Side-chain swaps in a minibinder against a flavin reductase family protein

The target was a flavin reductase family protein from Chloroflexota.

Target sequence: MDSQVFKNIMSRWLTGISVITTNYEGEIQGFTANSFASVSIDPFLISMSVGKTLYAGDLIQKSGTFAINILTKDQAEWGKLFAGFYSDRENRFENIVYSTTKSGNPILPGVFAWMDCRIYQTVDVGASTLILGEVTDGSFSVEGEPLAYFHRQWGHFVADE

Starting binder sequence: GFTPAQRRMLRFFVERLREFVDTDAFREAQAAAEASEDGEYREAMLELLRVAREIKAVGGEPDRELLARLLALTQNPIVTRDYFNPQLLG

Co-folded model of the target and the binder:
């Protein structure tokens, strides 16, 4: 099975969209990801897969912390920005008035939910690192709708009656 | 010159590109780029592969001109989505 078949299979798996952020010695970085999953409720653990060529992933491992920003349907432009869809790489945060967690990680304004995490464990999984994060803080909005990603398209959730 | 943040990022990518040159993924990327009908994609990806080979051949600290070419690649959306930041599943 080649990688294109694998990617096509995965494109059929509906996900939310998050922007992962980190702060290492004053340098902030962020990237869009949709591999986030709940792992445990005691301790509160999540997982994400981070490619070994991702610079922000290196910063996460050096800082030992990161935040997860779960996007609303109205924030697709941030999903695209942090996924590298636009040419401006100098500072993706330049036009964003973000707040910071106690760990110093950026939280994007108005996100559907966020969590601050410390690295609990990492596992080498070939081209990626599987990162387990212990959730140390978080908040959510009671209103709003999630940003959805399906078949390489950006959308929103419409519930059945 | 480069800012401290840029130097740390560039050092990170220098290490990753040295590892990349000796992989099947590098050879596959070369073949895919050469076969592409999209001239802009082909030009961008072939430049990545050239920079990687030059970095490998240097063996030590790349000079400023080579690092400037690497920095430009990290700012190219074509290269970013295929190499530097391919984080979306599917």
């Amino acid at each position: 099975m080649d990688s294109q078949v694998f990617k096509n299979i995965m494109s059929r798996w509906l996900t939310g969209i998050s922007v992962i952020t980190t702060n290492y010695e004053g340098e902030i970085q962020g990237f869009t990801a949709n591999s986030f999953a709940s792992v445990s409720i005691d301790p509160f653990l999540i997982s994400m897969s981070v490619g070994k060529t991702l610079y922000a992933g290196d910063l996460i491992q050096k800082s030992g912390t990161f935040a997860i920003n779960i996007l609303t349907k109205d924030q697709a432009e941030w999903g695209k920005l942090f996924a590298g869809f636009y040419s401006d790489r100098e500072n993706r945060f330049e036009n964003i008035v973000y707040s910071t967690t106690k760990s110093g990680n950026p939280i994007l304004p108005g996100v559907f939910a966020w969590m601050d995490c410390r690295i609990y464990q990492t596992v080498d999984v070939g081209a990626s690192t599987l990162i387990l994060g212990e959730v140390t803080d978080g908040s959510f909005s009671v209103e709003g709708e999630p940003l959805a990603y399906f078949h390489r398209q950006w959308g929103h959730f419409v519930a059945d009656e | 010159g480069f800012t401290p943040a840029q130097r740390r990022m560039l050092r990170f990518f220098v290490e990753r590109l040295r590892e990349f040159v000796d992989t099947d993924a590098f050879r596959e990327a070369q073949a895919a780029a050469e076969a592409s009908e999209d001239g802009e994609y082909r030009e961008a990806m072939l430049e990545l592969l050239r920079v990687a080979r030059e970095i490998k051949a240097v063996g030590g600290e790349p000079d400023r001109e080579l690092l400037a070419r690497l920095l430009a690649l990290t700012q190219n959306p074509i290269v970013t989505r295929d190499y530097f930041n391919p984080q979306l599943l599917g």

None of these binders was made or assayed, so all structures and binding effects are predictions.

The first candidate changed T to E at position 74 and T to D at position 80. Binder T74 had no steady target contact, and T80 only grazed target G84 and R92. The pair was predicted to be tolerated, without gain, and the starting design remained the baseline. D80 formed a salt bridge with target R92, perhaps too exposed to water to add much, while E74 stayed out of contact.

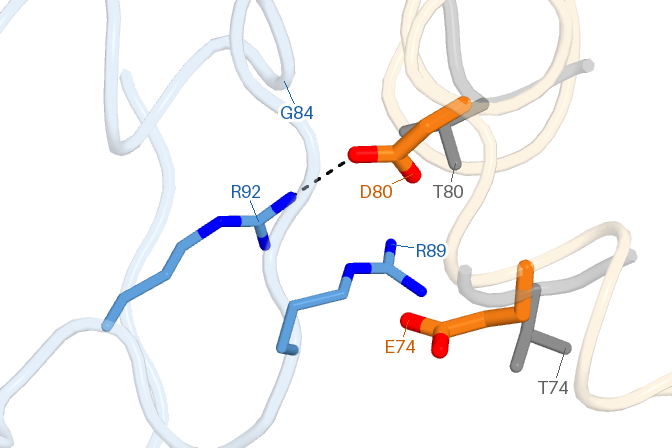
T to D at 80 and T to E at 74 with target G84, R89 and R92 (old side chains gray, new ones orange, target residues blue). Each close-up shows one of several predicted models, with close polar atoms joined by dashes; the text goes by what most predictions agree on, which may be fewer bonds.

Next came P to S at position 77, where the helix 5 proline lay against target F85 and S87. This swap was expected to enhance affinity and entered the baseline. Serine kept the F85 contact and hydrogen-bonded to target S87 through both backbone and side chain, while binder Q75 gained a backbone bond to target D88. Unlike proline, serine has a backbone NH and a hydroxyl, which probably suited this polar loop.

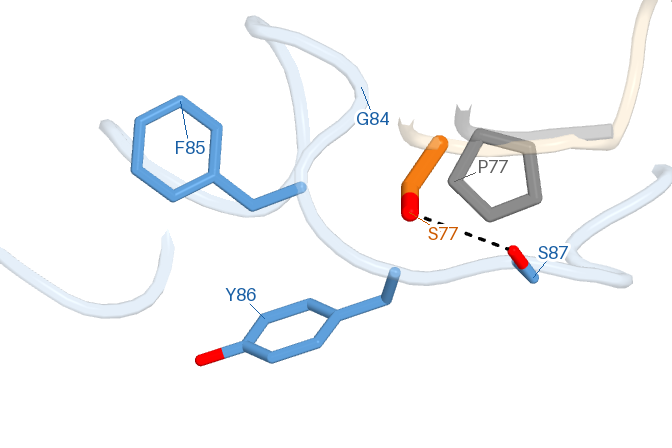
P to S at 77 with target G84, F85, Y86 and S87.

Q to N at position 75 was paired with G to Y at position 90. Binder Q75 had bonded to the backbone of target D88, and the terminal glycine brushed target K7, M10, S11 and R152. Predicted affinity was essentially unchanged, so neither swap was kept. N75 bonded to target S87 and R89, and Y90 packed on target K7 and M10. However, binder Q87 lost its hold on target S49, V50 and G51, which may have cancelled those gains.

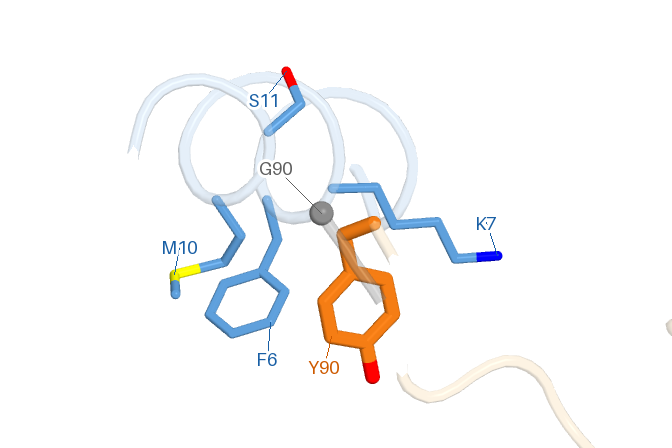
G to Y at 90 with target F6, K7, M10 and S11.

Another candidate combined F to Y at position 12, Q to M at position 75 and L to F at position 88. Binder F12 had rested on target T53, L54, Y55 and D58, Q75 bonded to target D88, and L88 nestled among target T32, N34, Y149 and W154. The combination was predicted to be damaging and was dropped. Y12 bonded to the backbone of target K52 but left T53 and L54, and M75 added packing on target D88 and E90. F88 barely reached target N34, suggesting that a rigid ring fitted the leucine's site poorly.

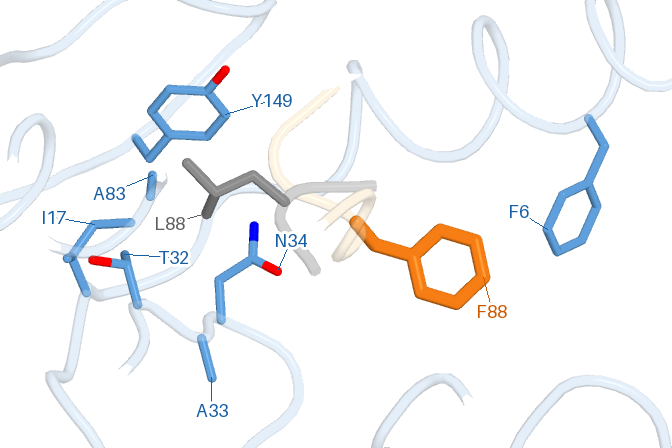
L to F at 88 with target F6, I17, T32, A33, N34, A83 and Y149.

S to Q at position 77, R to P at position 81 and L to K at position 89 were tried together. Binder S77 had bonded to target S87, both S77 and R81 leaned on target F85, and L89 skimmed target N34. A large reduction in affinity was expected, and the baseline stood. K89 made a backbone bond to target N34, but Q77 merely packed on target S87 and P81 lost contact. Binder Q75, Y83 and N85 also lost hydrogen bonds, possibly because proline distorted helix 5.

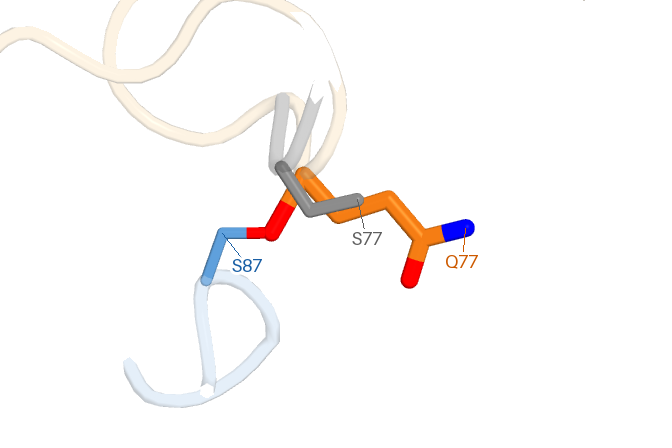
S to Q at 77 with target S87, the old binder superimposed on the new pose.

The following candidate carried F to Y at position 13, N to E at position 76 and Y to H at position 83. Binder F13 had packed on target Y55, N76 grazed target S87, and Y83 both packed on and backbone-bonded to target T53. These swaps were expected to reduce affinity and were set aside. Y13 and E76 behaved like their predecessors, whereas H83 kept only the backbone bond. The smaller ring's lost packing may have contributed.

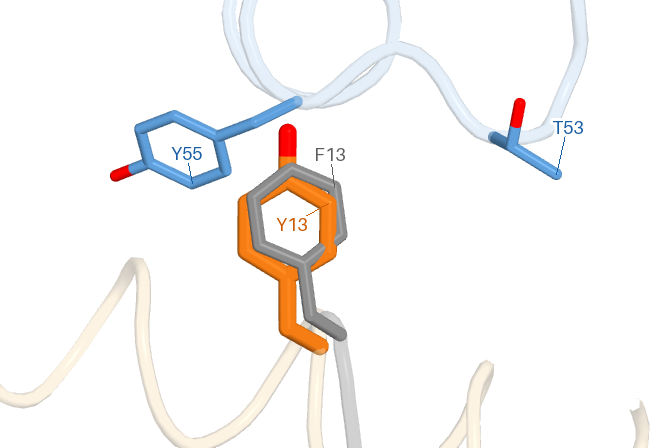
F to Y at 13 with target T53 and Y55.

F to M at position 13 then accompanied S to W at position 77 and L to K at position 89. The old residues touched target Y55, the F85 to S87 loop and, faintly, N34, respectively. Predicted to be severely damaging, this set was discarded. K89 reached target N34 and S35, but M13 made no steady contact, and W77 packed on target F85 without bonding to S87. Binder Q75 lost its backbone bond too. Bulk at 77 apparently could not replace serine's hydrogen bonds, though no swap was isolated.

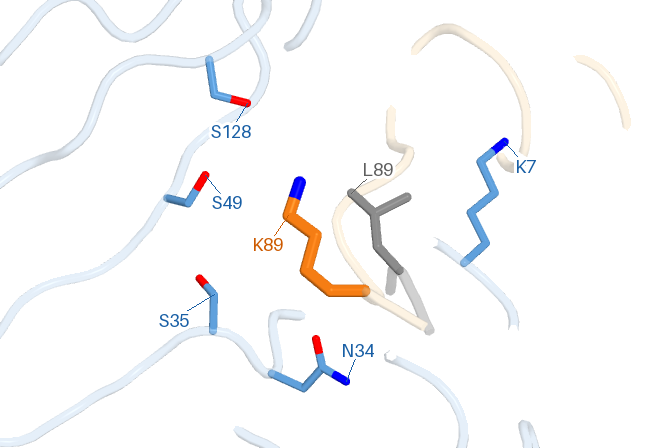
L to K at 89 with target K7, N34, S35, S49 and S128.

R to Y at position 8 altered a helix 1 residue that formed a salt bridge with target E27 and lay against target Y55. The swap was expected to reduce affinity sharply and was not adopted. The variant could not be placed reliably on the target. Losing the positive charge beside a glutamate was a plausible cause.

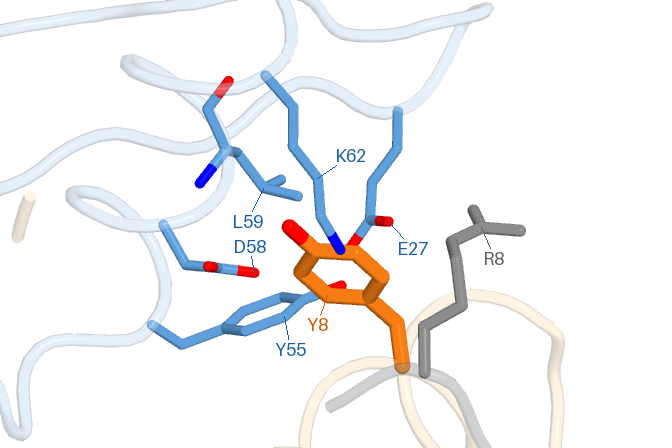
R to Y at 8 with target E27, Y55, D58, L59 and K62, the variant superimposed on the earlier pose.

A to V at position 5, Q to M at position 6 and F to Y at position 84 came next. Binder A5 had packed on target E27, Q6 lightly touched target E90, and F84 brushed target T53 and L54. The prediction was for reduced affinity, leaving the baseline in place. The new residues kept the same contacts and others appeared elsewhere, so the contacts did not explain the decline.

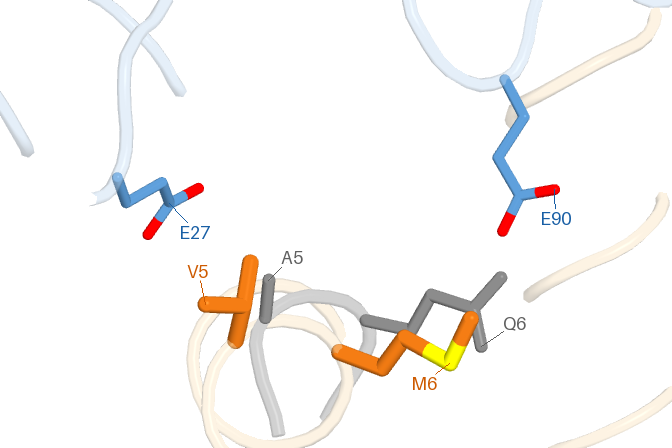
A to V at 5 and Q to M at 6 with target E27 and E90.

F to Y at position 13 returned, now with F to M at position 84. Binder F13 had rested on target Y55, and F84 only skirted target T53 and L54. This pair was predicted to be advantageous and became part of the baseline. Y13 kept its packing and bonded to the backbone of target T53 and Y55, while M84 made a backbone bond to target L54. Helix 5 also gained packing on target G84 and Y86. Y13 had lacked those bonds when tried with F84, so flexible methionine may have allowed a closer fit, although neither swap was tried alone.

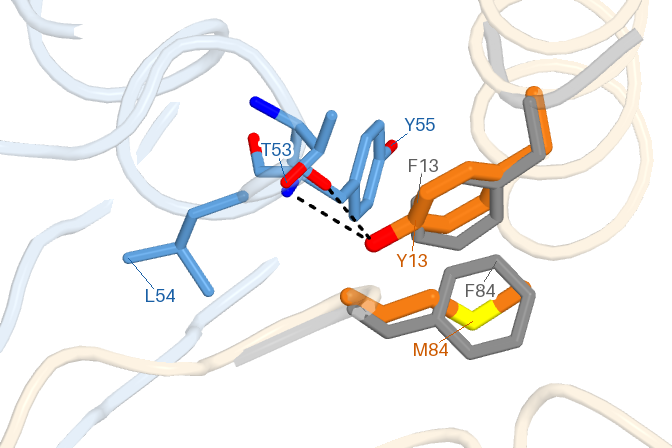
F to Y at 13 and F to M at 84 with target T53, L54 and Y55.

M to Q at position 84 was combined with N to D at position 85. Binder M84 had its backbone bond to target L54, and N85 packed on that leucine and bonded to the backbone of target F82. Together they were predicted to be damaging, and neither was retained. Q84 packed on target L54 and A83, and D85 formed a salt bridge with target K7. However, the old hydrogen bonds vanished, as did those of binder Y13. Aspartate lacks asparagine's donor group, which probably mattered beside the target backbone.

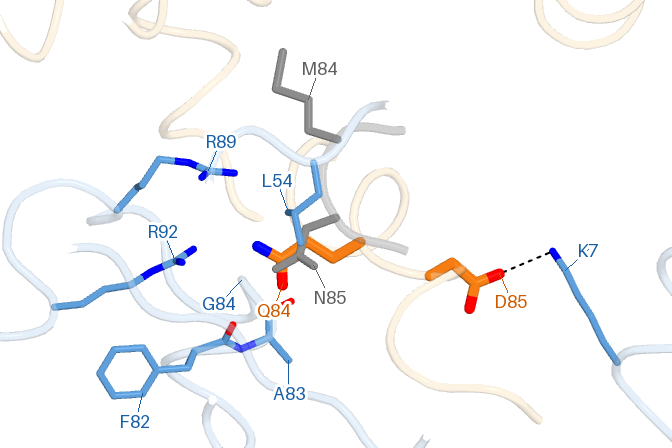
N to D at 85 and M to Q at 84 with target K7, L54, F82, A83, G84, R89 and R92, the old binder superimposed on the new pose.

A further candidate changed N to G at position 76 and Y to F at position 83. Binder N76 had grazed target S87, and Y83 packed on and backbone-bonded to target T53. Affinity was expected to fall steeply, so the baseline held. Both replacements preserved those contacts, but binder S77 lost packing on target Y86 and S87, and M84 lost its bond to target L54. Glycine may have loosened the start of helix 5, though the missing hydroxyl could also have mattered.

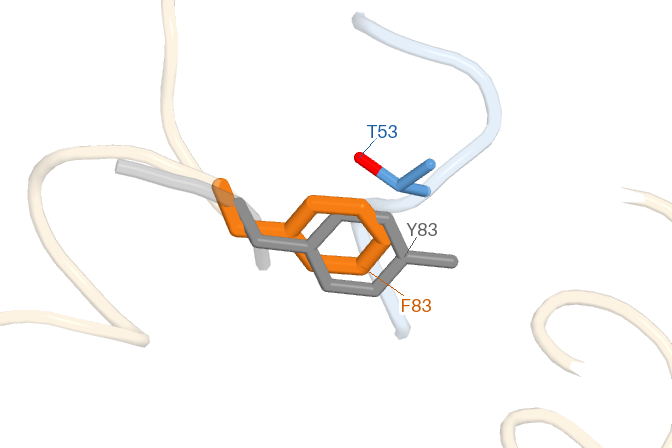
Y to F at 83 with target T53.

R to K at position 42 and L to F at position 48, both in helix 3, joined T to V at position 80. Only T80 had steady contact, with target G84. The trio was expected to enhance affinity and was carried forward. K42 and F48 stayed off the target, and V80 just brushed target G84 and R92. Binder R16 gained a bond to the backbone of target K52, but that had also appeared in rejected candidates, so the contacts left the gain unexplained.

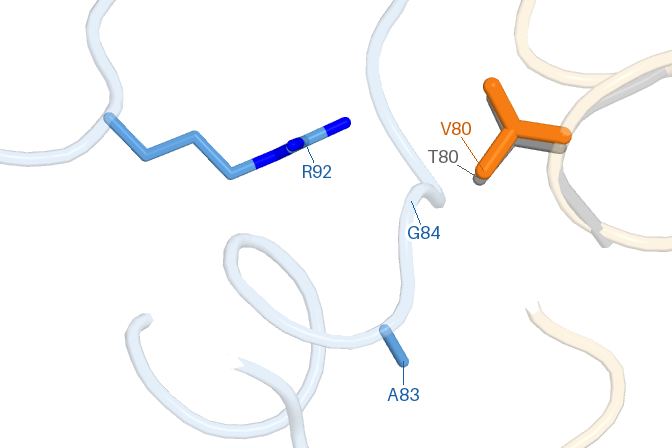
T to V at 80 with target A83, G84 and R92.

F to K at position 12 replaced the ring lying across target T53, L54, Y55 and D58. It was predicted to be highly damaging and was rejected. No dependable bound arrangement emerged. Lysine presumably could not supply the broad nonpolar face, even with target D58 nearby.

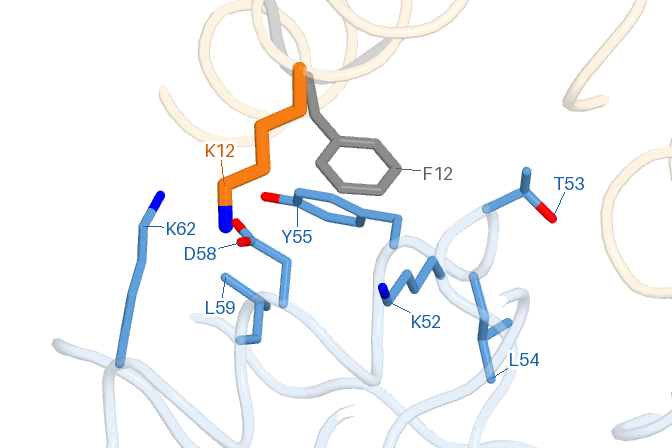
F to K at 12 with target K52, T53, L54, Y55, D58, L59 and K62, the variant superimposed on the earlier pose.

R to M at position 8 changed an arginine that now packed on target Y24 and Y55 and formed salt bridges with target E25 and E27. Here the expected reduction in affinity was large, and the baseline was kept. The binder's placement was again uncertain. As with tyrosine, the failure of an uncharged substitute suggested that packing could not replace the charge.

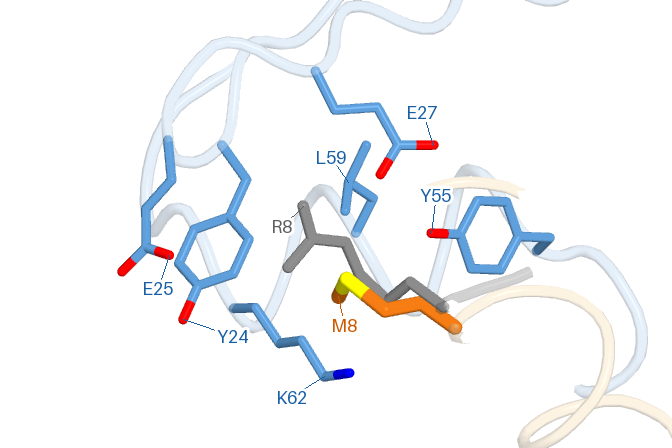
R to M at 8 with target Y24, E25, E27, Y55, L59 and K62.

The best design carried Y13, K42, F48, S77, V80 and M84. Its interface was modelled with confidence, and it was predicted to be far better than the start.

Final binder sequence: GFTPAQRRMLRFYVERLREFVDTDAFREAQAAAEASEDGEYKEAMLEFLRVAREIKAVGGEPDRELLARLLALTQNSIVVRDYMNPQLLG

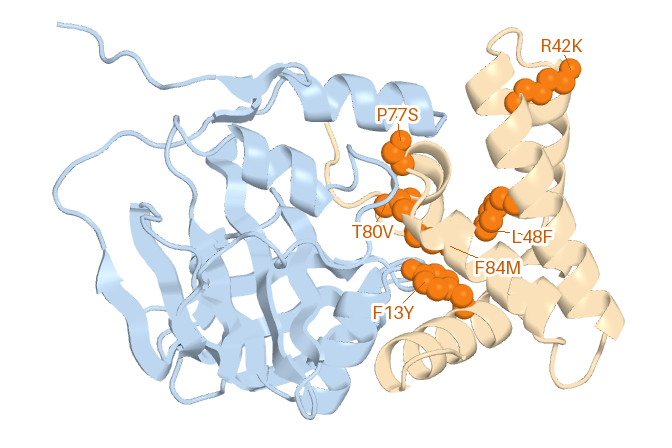
The whole final complex, with the target pale blue, the binder pale orange and side chains that differ from the start as orange spheres.

For this target, the predictions favored arginine at binder position 8 against target E25 and E27, phenylalanine at 12 over target T53 to Y55, and a small hydrogen-bonding serine at 77 beside target S87. These preferences came from single swaps. Combined swaps pointed less firmly to tyrosine at 13 with methionine at 84, and to keeping binder N76, R81, Y83 and N85. In the binder's tail, they favored preserving Q87's bonds to the strand at target S49 to G51, and L88's fit against target Y149 and W154. The predictions argued against removing the charge at 8 or adding one at 12 and, more tentatively, against bulk at 77 or 88, proline at 81, glycine at 76, and trading hydrogen bonds to the target backbone for a new salt bridge.